# Fitting a minibinder to the helical face of a hemerythrin domain protein

The chemical problem at this site was a mixed surface: a tryptophan and several aliphatic side chains lay among arginines, acidic residues and glutamines. A binder had to cover the greasy parts without leaving the polar groups short of partners or water. The target was a hemerythrin domain-containing protein from Alphaproteobacteria, and the binder was a 63-residue minibinder.

Target sequence: MSDHAVSDRPNPLARNPLDMIASAHALQVQMCDAMERIADGLPDEVDRRLCAQVASCLQFDLPLHHHDEEEGLFPLLMKRAKPEDGLDQILARLASEHSSDNDFASEIAEALETLGQGGRPANPEMLGYMLRGFFERYRRHVHWENQLVMPLARLRLTREDLDELQATMNENRRQAS

Starting binder: MKDFSEMTLKEAVEEIKRRVKTNPKMTAGDFAKLVEKADEVHGLSLDILTELSKFFMEEWEKR

This is the structural model for those sequences.
């Protein structure tokens, strides 16, 4: 569990589940920025605390966020979508990307965890390629979620839908802990 | 009109905005595909992607 996830739970001003998802997207952008800084410093400059923090986000926070979207947000949004939204292809593509992104995130997290514990990069050139491939792709993934999916979710979802989304997100966190 | 490979980056951005403004039936899915075609040709920066997406949502909200 990241420190940011704990901070979000007790804050009564973060009551709307869509605001919680938007906050997760903001943290993912920060994660991508951190991955870029790590890649830029390889092989000579290794910020071990940053490596450990990013590894934790990739291993725990990212899959949790993907579950929130796939089990909560996306099905609810598809229930409320209108034909003029054209959301079916967008959501299917984003969900497909989650599976690939989880696999790559797991691989990167193992390498970064080793660096965070004091190890050396076995192949810094390959790790740099993996980091850049991931953060360049994931920034675009988050772009579409923030710029199209979230505004349409705010427009389409009812109060009852938001209550259901919150319940799903709460259950996902109980199972992850 | 020619495809994005026959345009400069600035021309492609303005063409996307023109299509958004002149096609009130353009869906969010249609918009995303249009932007992806331009991105394949020109390699759109994240700032340009954001600019175009905000433009689309502003026009969408007027409908």

All structures and binding effects described here were computed, and none was measured.

In the starting model, binder helix 2 lay across target W144 and formed salt bridges to target R93 and R140. Binder helix 3 ran along target H143, Q147, L148 and L152. Each step was made on the running best and judged against it.

## Helices 2 and 3 along the W144 and L148 face

Step 1 was K54I+W60R, which, from what the model said, likely diminished binding a great deal. In binder helix 3, position 54 only grazed target Q147 as either lysine or isoleucine. W60 had rested on target L152, whereas R60 made a salt bridge to target D85 and a hydrogen bond to the E84 backbone, while sitting near the like charge of target R156. Lost nonpolar contact and repulsion were plausible costs, but the two changes were not separated. Neither was kept.

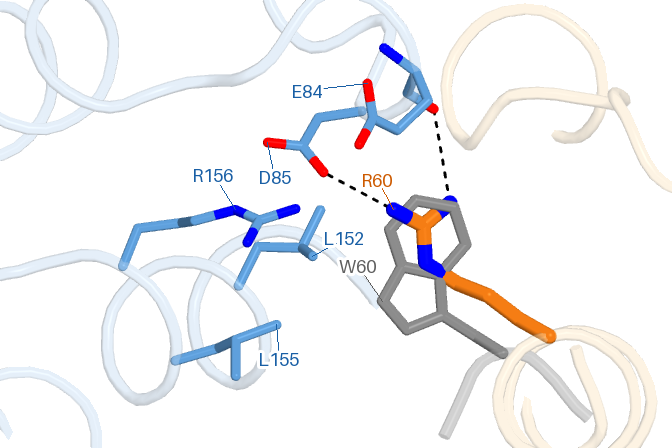
W60R near target E84, D85, L152, L155 and R156, with the old side chain in gray, the new one in orange and target residues in blue. In every panel, a dashed line is a polar contact in that particular model; the text counts only contacts that most of the models share.

In step 2, the verdict on L46I was essentially unchanged predicted binding. Either isomer at this helix 3 position leaned on target R139, and binder L49 picked up a backbone hydrogen bond to target H143. The nonpolar part of the arginine apparently accepted both shapes. L46 stayed.

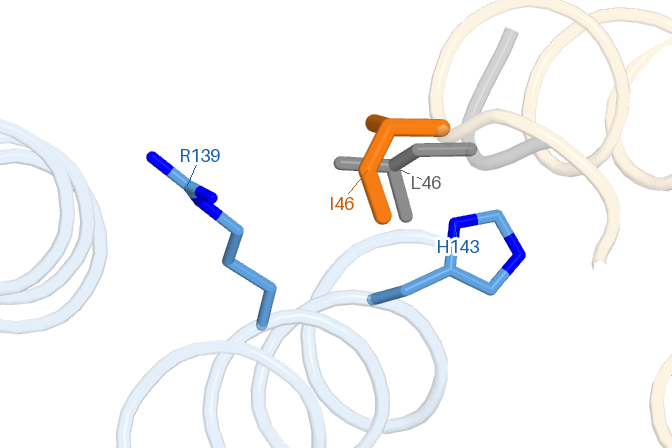
L46I beside target R139 and H143.

Step 3, the V35I+M57Y form, performed far worse than the running best in the prediction. Binder V35 in helix 2 had touched target W144, and M57 in helix 3 had touched target L148. The model could not place the variant reliably, so there were no new contacts to read. Extra bulk at either position may have spoiled the fit, and the pair was dropped.

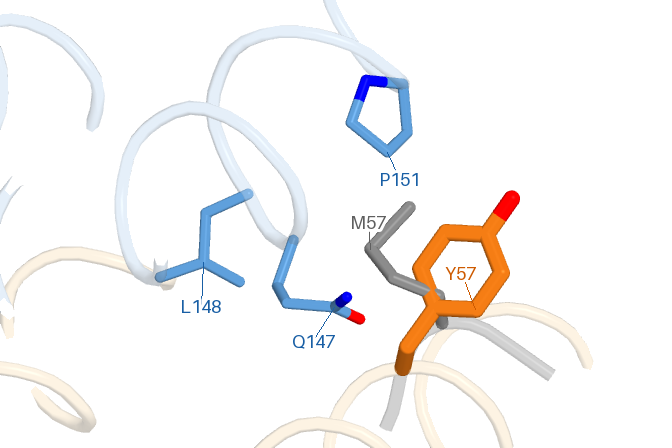
M57Y with target Q147, L148 and P151.

Step 4 evaluated F31V+E36D, and this binder was predicted to bind far more weakly. In helix 2, F31 had covered target W144 and L148, while E36 had paired with target R93 and lain against W144. No trustworthy complex emerged afterward. Both changes shortened a side chain, so lost reach was a reasonable guess, though neither could be blamed alone. Both were discarded.

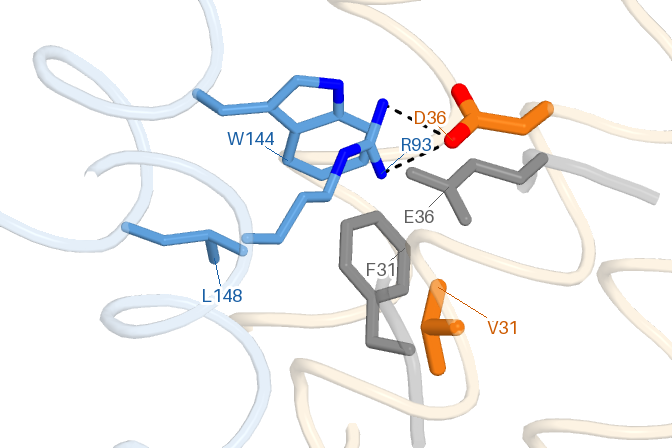
F31V+E36D with target R93, W144 and L148.

## The end of helix 3, facing target Q147 to L155

Step 5, M57R: computed binding held steady. Methionine had contacted target L148, while arginine lay along target Q147 and P151 and hydrogen-bonded to the side chain and backbone of Q147. Arginine has a long nonpolar stem and a polar tip, which may have let it trade one set of interactions for another of similar worth. M57 remained.

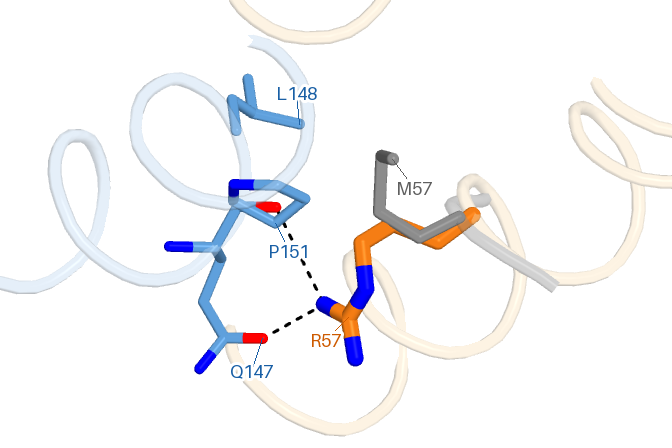
M57R alongside target Q147, L148 and P151.

According to the structural model, W60F in step 6 increased binding. The tryptophan had sat on target L152. Phenylalanine kept that contact and also met target L155, E84 and D85, while binder M57 reached L152 too. The smaller ring probably settled more easily between the leucines and the acidic edge, preserving the nonpolar character that arginine had lacked. W60F was carried forward.

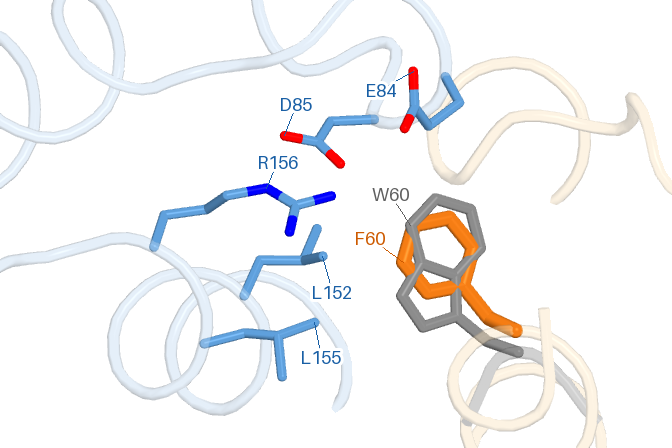
W60F among target E84, D85, L152, L155 and R156.

Step 7 was K54H, which the model suggested had no real effect on binding. Histidine formed a hydrogen bond to target Q147, which lysine had only brushed. An exposed hydrogen bond often earns little because it replaces bonds to water, and that may have applied here. K54 was retained.

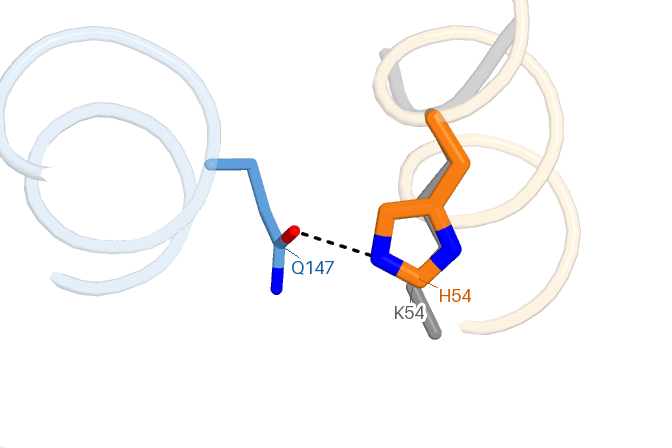
K54H next to target Q147.

For step 8, the computed verdict on E61Y was improved binding. Binder E61 had no persistent target contact, and tyrosine only skimmed target P151 and L155. Meanwhile, binder M57 lost a contact with target P151, and F60 lost one with target D85. These contacts did not really explain the gain, although removing a charge near a nonpolar patch may have helped. E61Y joined W60F in the running best.

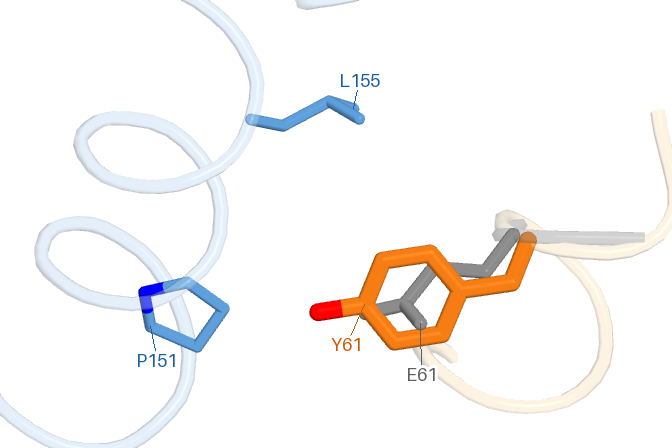
E61Y near target P151 and L155.

## The start of helix 2 and the rim by target H143

In step 9, the T27M+A28Y form was predicted to perform far worse than the running best. Binder T27, in the loop before helix 2, had nestled against target E84, D85 and G86, and A28 had shared a backbone-to-backbone hydrogen bond with target D85. The variant had no dependable docked arrangement. Larger side chains may not have fitted where the backbones came so close, but their separate effects were unknown. The pair was rejected.

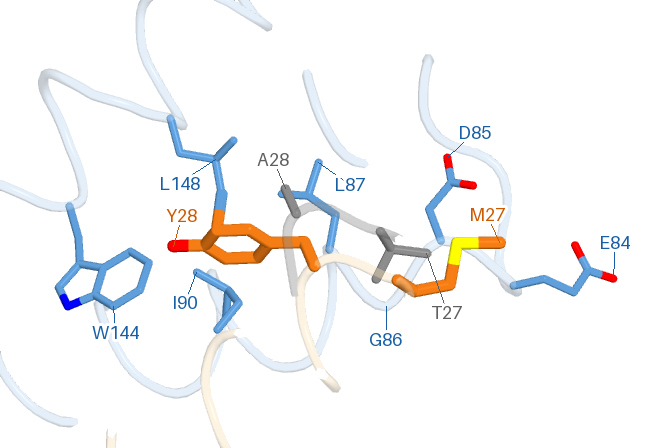
T27M+A28Y with target residues including E84, D85, G86, I90 and L148.

Step 10 tested G29Y, and this binder was expected to bind about as strongly as the running best. Glycine, early in helix 2, had made only glancing contact with target D85, G86 and I90. Tyrosine lay against target G86, Q89 and I90, with small contact shifts along binder helix 3. There seemed to be room for a ring, but filling it brought no clear benefit, so G29 stayed.

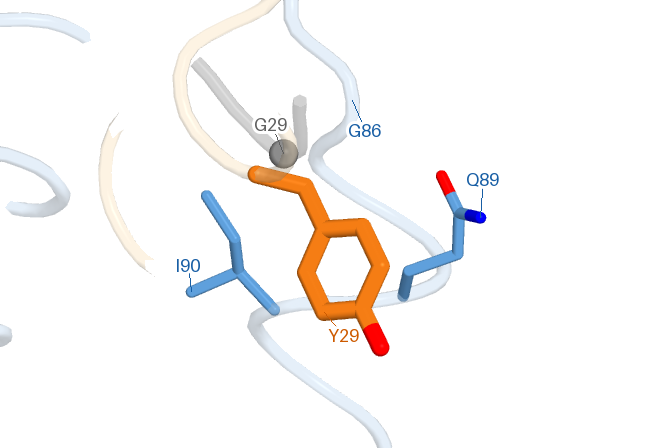
G29Y with target G86, Q89 and I90.

Step 11, T50E: modelled binding stayed level. Threonine and glutamate both sat at the fringe of target H143 and Q147, and binder F60 gained a contact with target E84. This helix 3 position was probably exposed enough for the new charge to stay hydrated. The running best was unchanged.

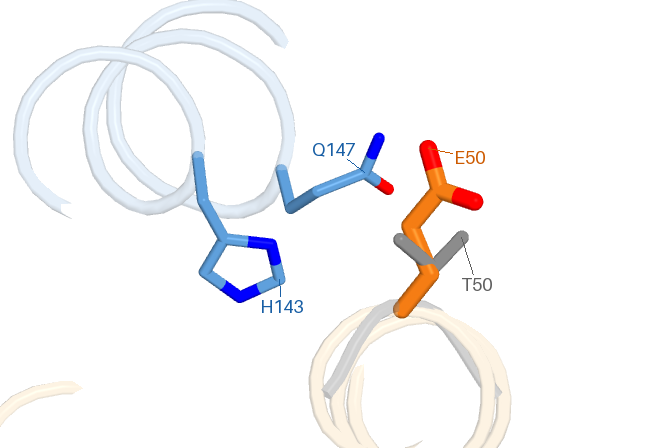
T50E near target H143 and Q147.

Step 12 combined A32M+T50E, which increased binding according to the model. Binder A32 in helix 2 had reached only target W144, whereas methionine extended to target I90 and R93 as well. Nearby, binder E36 gained a hydrogen bond and packing with W144, and A28 met target L148. E50 remained peripheral.

Because T50E alone had been neutral on the same background, the gain most likely came from M32, whose flexible chain seemed to fill space beside the tryptophan. Both changes were carried forward.

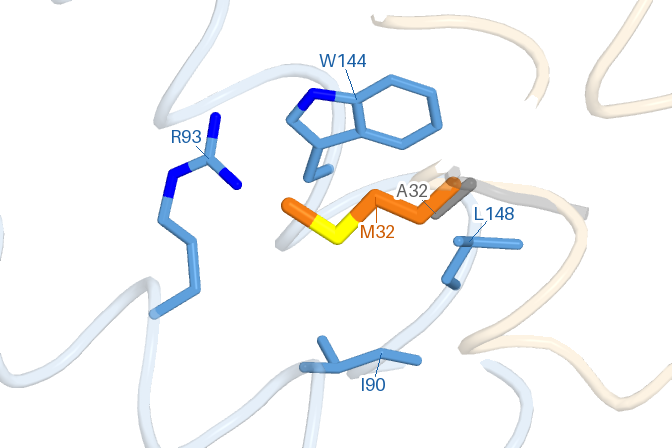
A32M among target I90, R93, W144 and L148.

Going by the model, A28F in step 13 likely diminished binding. The backbone hydrogen bond to target D85 survived, and the ring added target I90 and L152 to alanine's contact with L148. However, binder T27 lost its contact with target E84. The ring may have disturbed the close approach of the loop, costing more than the extra packing returned. A28 was kept.

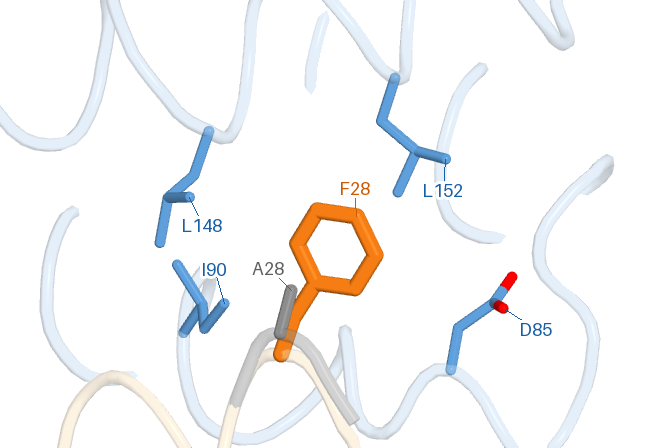
A28F with target D85, I90, L148 and L152.

The verdict on M32I in step 14 was sharply reduced predicted binding. Isoleucine still touched target I90 and W144 and added L148, but no longer reached R93. Binder A28, E36 and F60 lost their packing on target L148, W144 and L152, respectively, while binder Y61 gained contacts with target D85, L152 and L155. Such widespread shifts suggested that the shorter, beta-branched side chain had altered how the binder sat. M32 stayed.

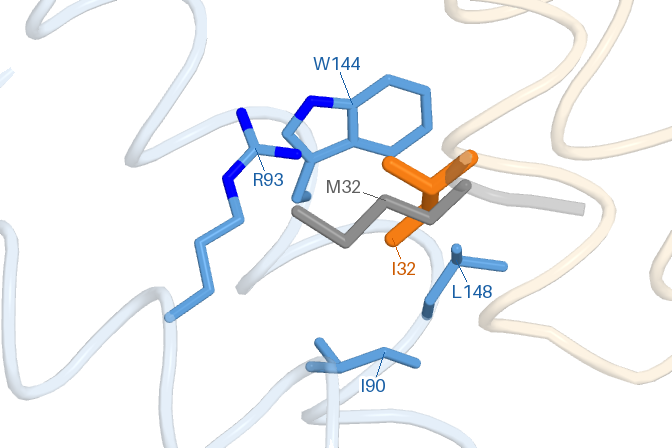
M32I among target I90, R93, W144 and L148.

## Around target R140, R93 and L148

In step 15, the L44I form performed on a par with the running best in the model. This binder loop residue hydrogen-bonded to target R140 through its backbone in both versions, which probably explained why the side-chain swap mattered little. Binder L49 gained a contact with target W144, but the change was not adopted.

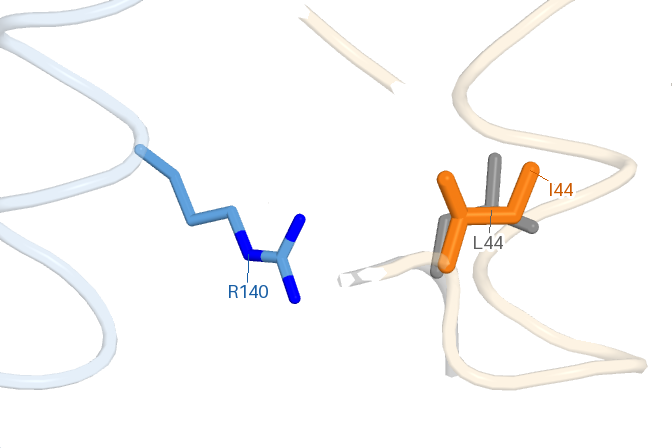
L44I beside target R140.

Step 16 evaluated E36Q, and this binder was computed to bind about as strongly as the running best. Glutamine stayed against target W144 but lost both the hydrogen bond to it and the salt bridge to target R93. Target L148 gained a contact with binder M32 and lost one with A28. The polar bonds apparently contributed little net benefit, perhaps because desolvating a carboxylate offset them. E36 remained.

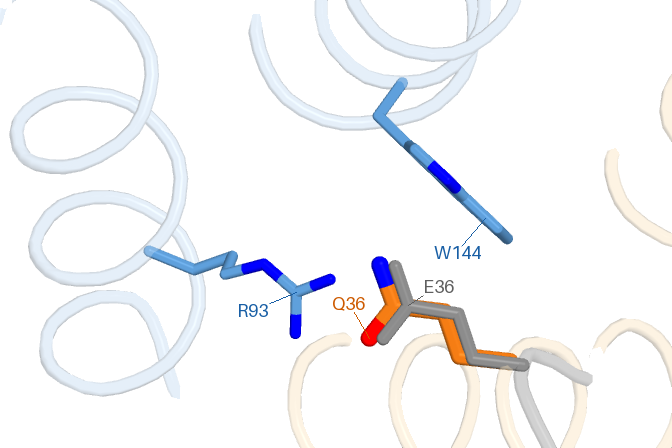
E36Q with target R93 and W144.

Step 17, M57T: predicted binding deteriorated. Methionine had lain on target L148, whereas threonine scarcely reached target Q147, and a new contact between binder Y61 and target P151 did not compensate. Since arginine had been tolerated here earlier, the position seemed to need a long, flexible side chain more than methionine specifically. The change was dropped.

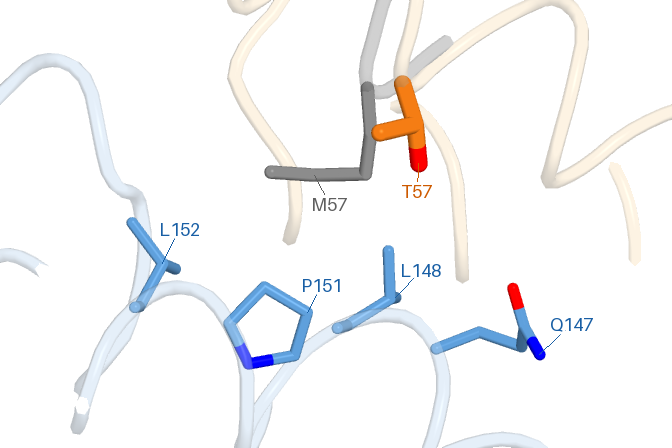
M57T with target Q147, L148, P151 and L152.

## The whole interface

The best design overall carried A32M+T50E+W60F+E61Y. It was predicted to bind far better than the starting binder, with a confidently modelled interface.

Final binder: MKDFSEMTLKEAVEEIKRRVKTNPKMTAGDFMKLVEKADEVHGLSLDILEELSKFFMEEFYKR

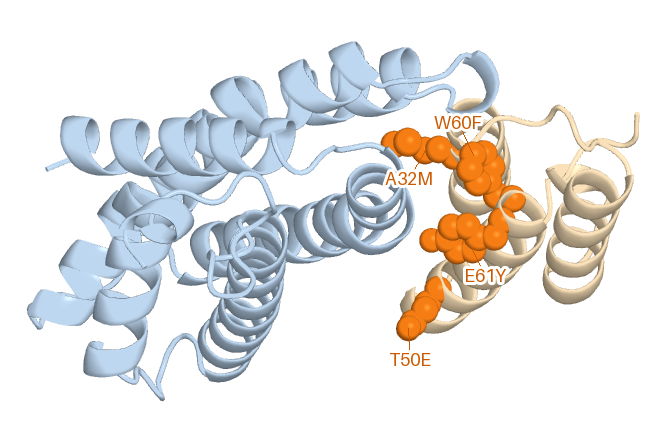
The final complex, with the target in pale blue, the binder in pale orange and side chains that differ from the start as orange spheres.

The predictions favored nonpolar cover over target W144 and L148, supplied by binder F31, M32, V35, F56 and M57. The clearest preferences were methionine at binder position 32, reaching target I90 and R93, a long, flexible chain at 57, and phenylalanine at 60 against target L152. Tyrosine was favored over glutamate at 61 for less obvious reasons, and a small residue suited 28, where the backbone met target D85.

Around that core, binder D39 and the L44 backbone engaged target R140, and S53 bonded to target H143, although D39 and S53 were never varied. Binder positions 29, 44, 46, 50 and 54 tolerated the single changes tried, as did 36 with glutamine.

The predictions argued against a bulky ring at 28 and short, beta-branched residues at 32 or 57. They also disfavored K54I+W60R, V35I+M57Y, F31V+E36D and T27M+A28Y, but only as pairs. Overall, they rewarded side chains of suitable length and shape more consistently than added hydrogen bonds or salt bridges.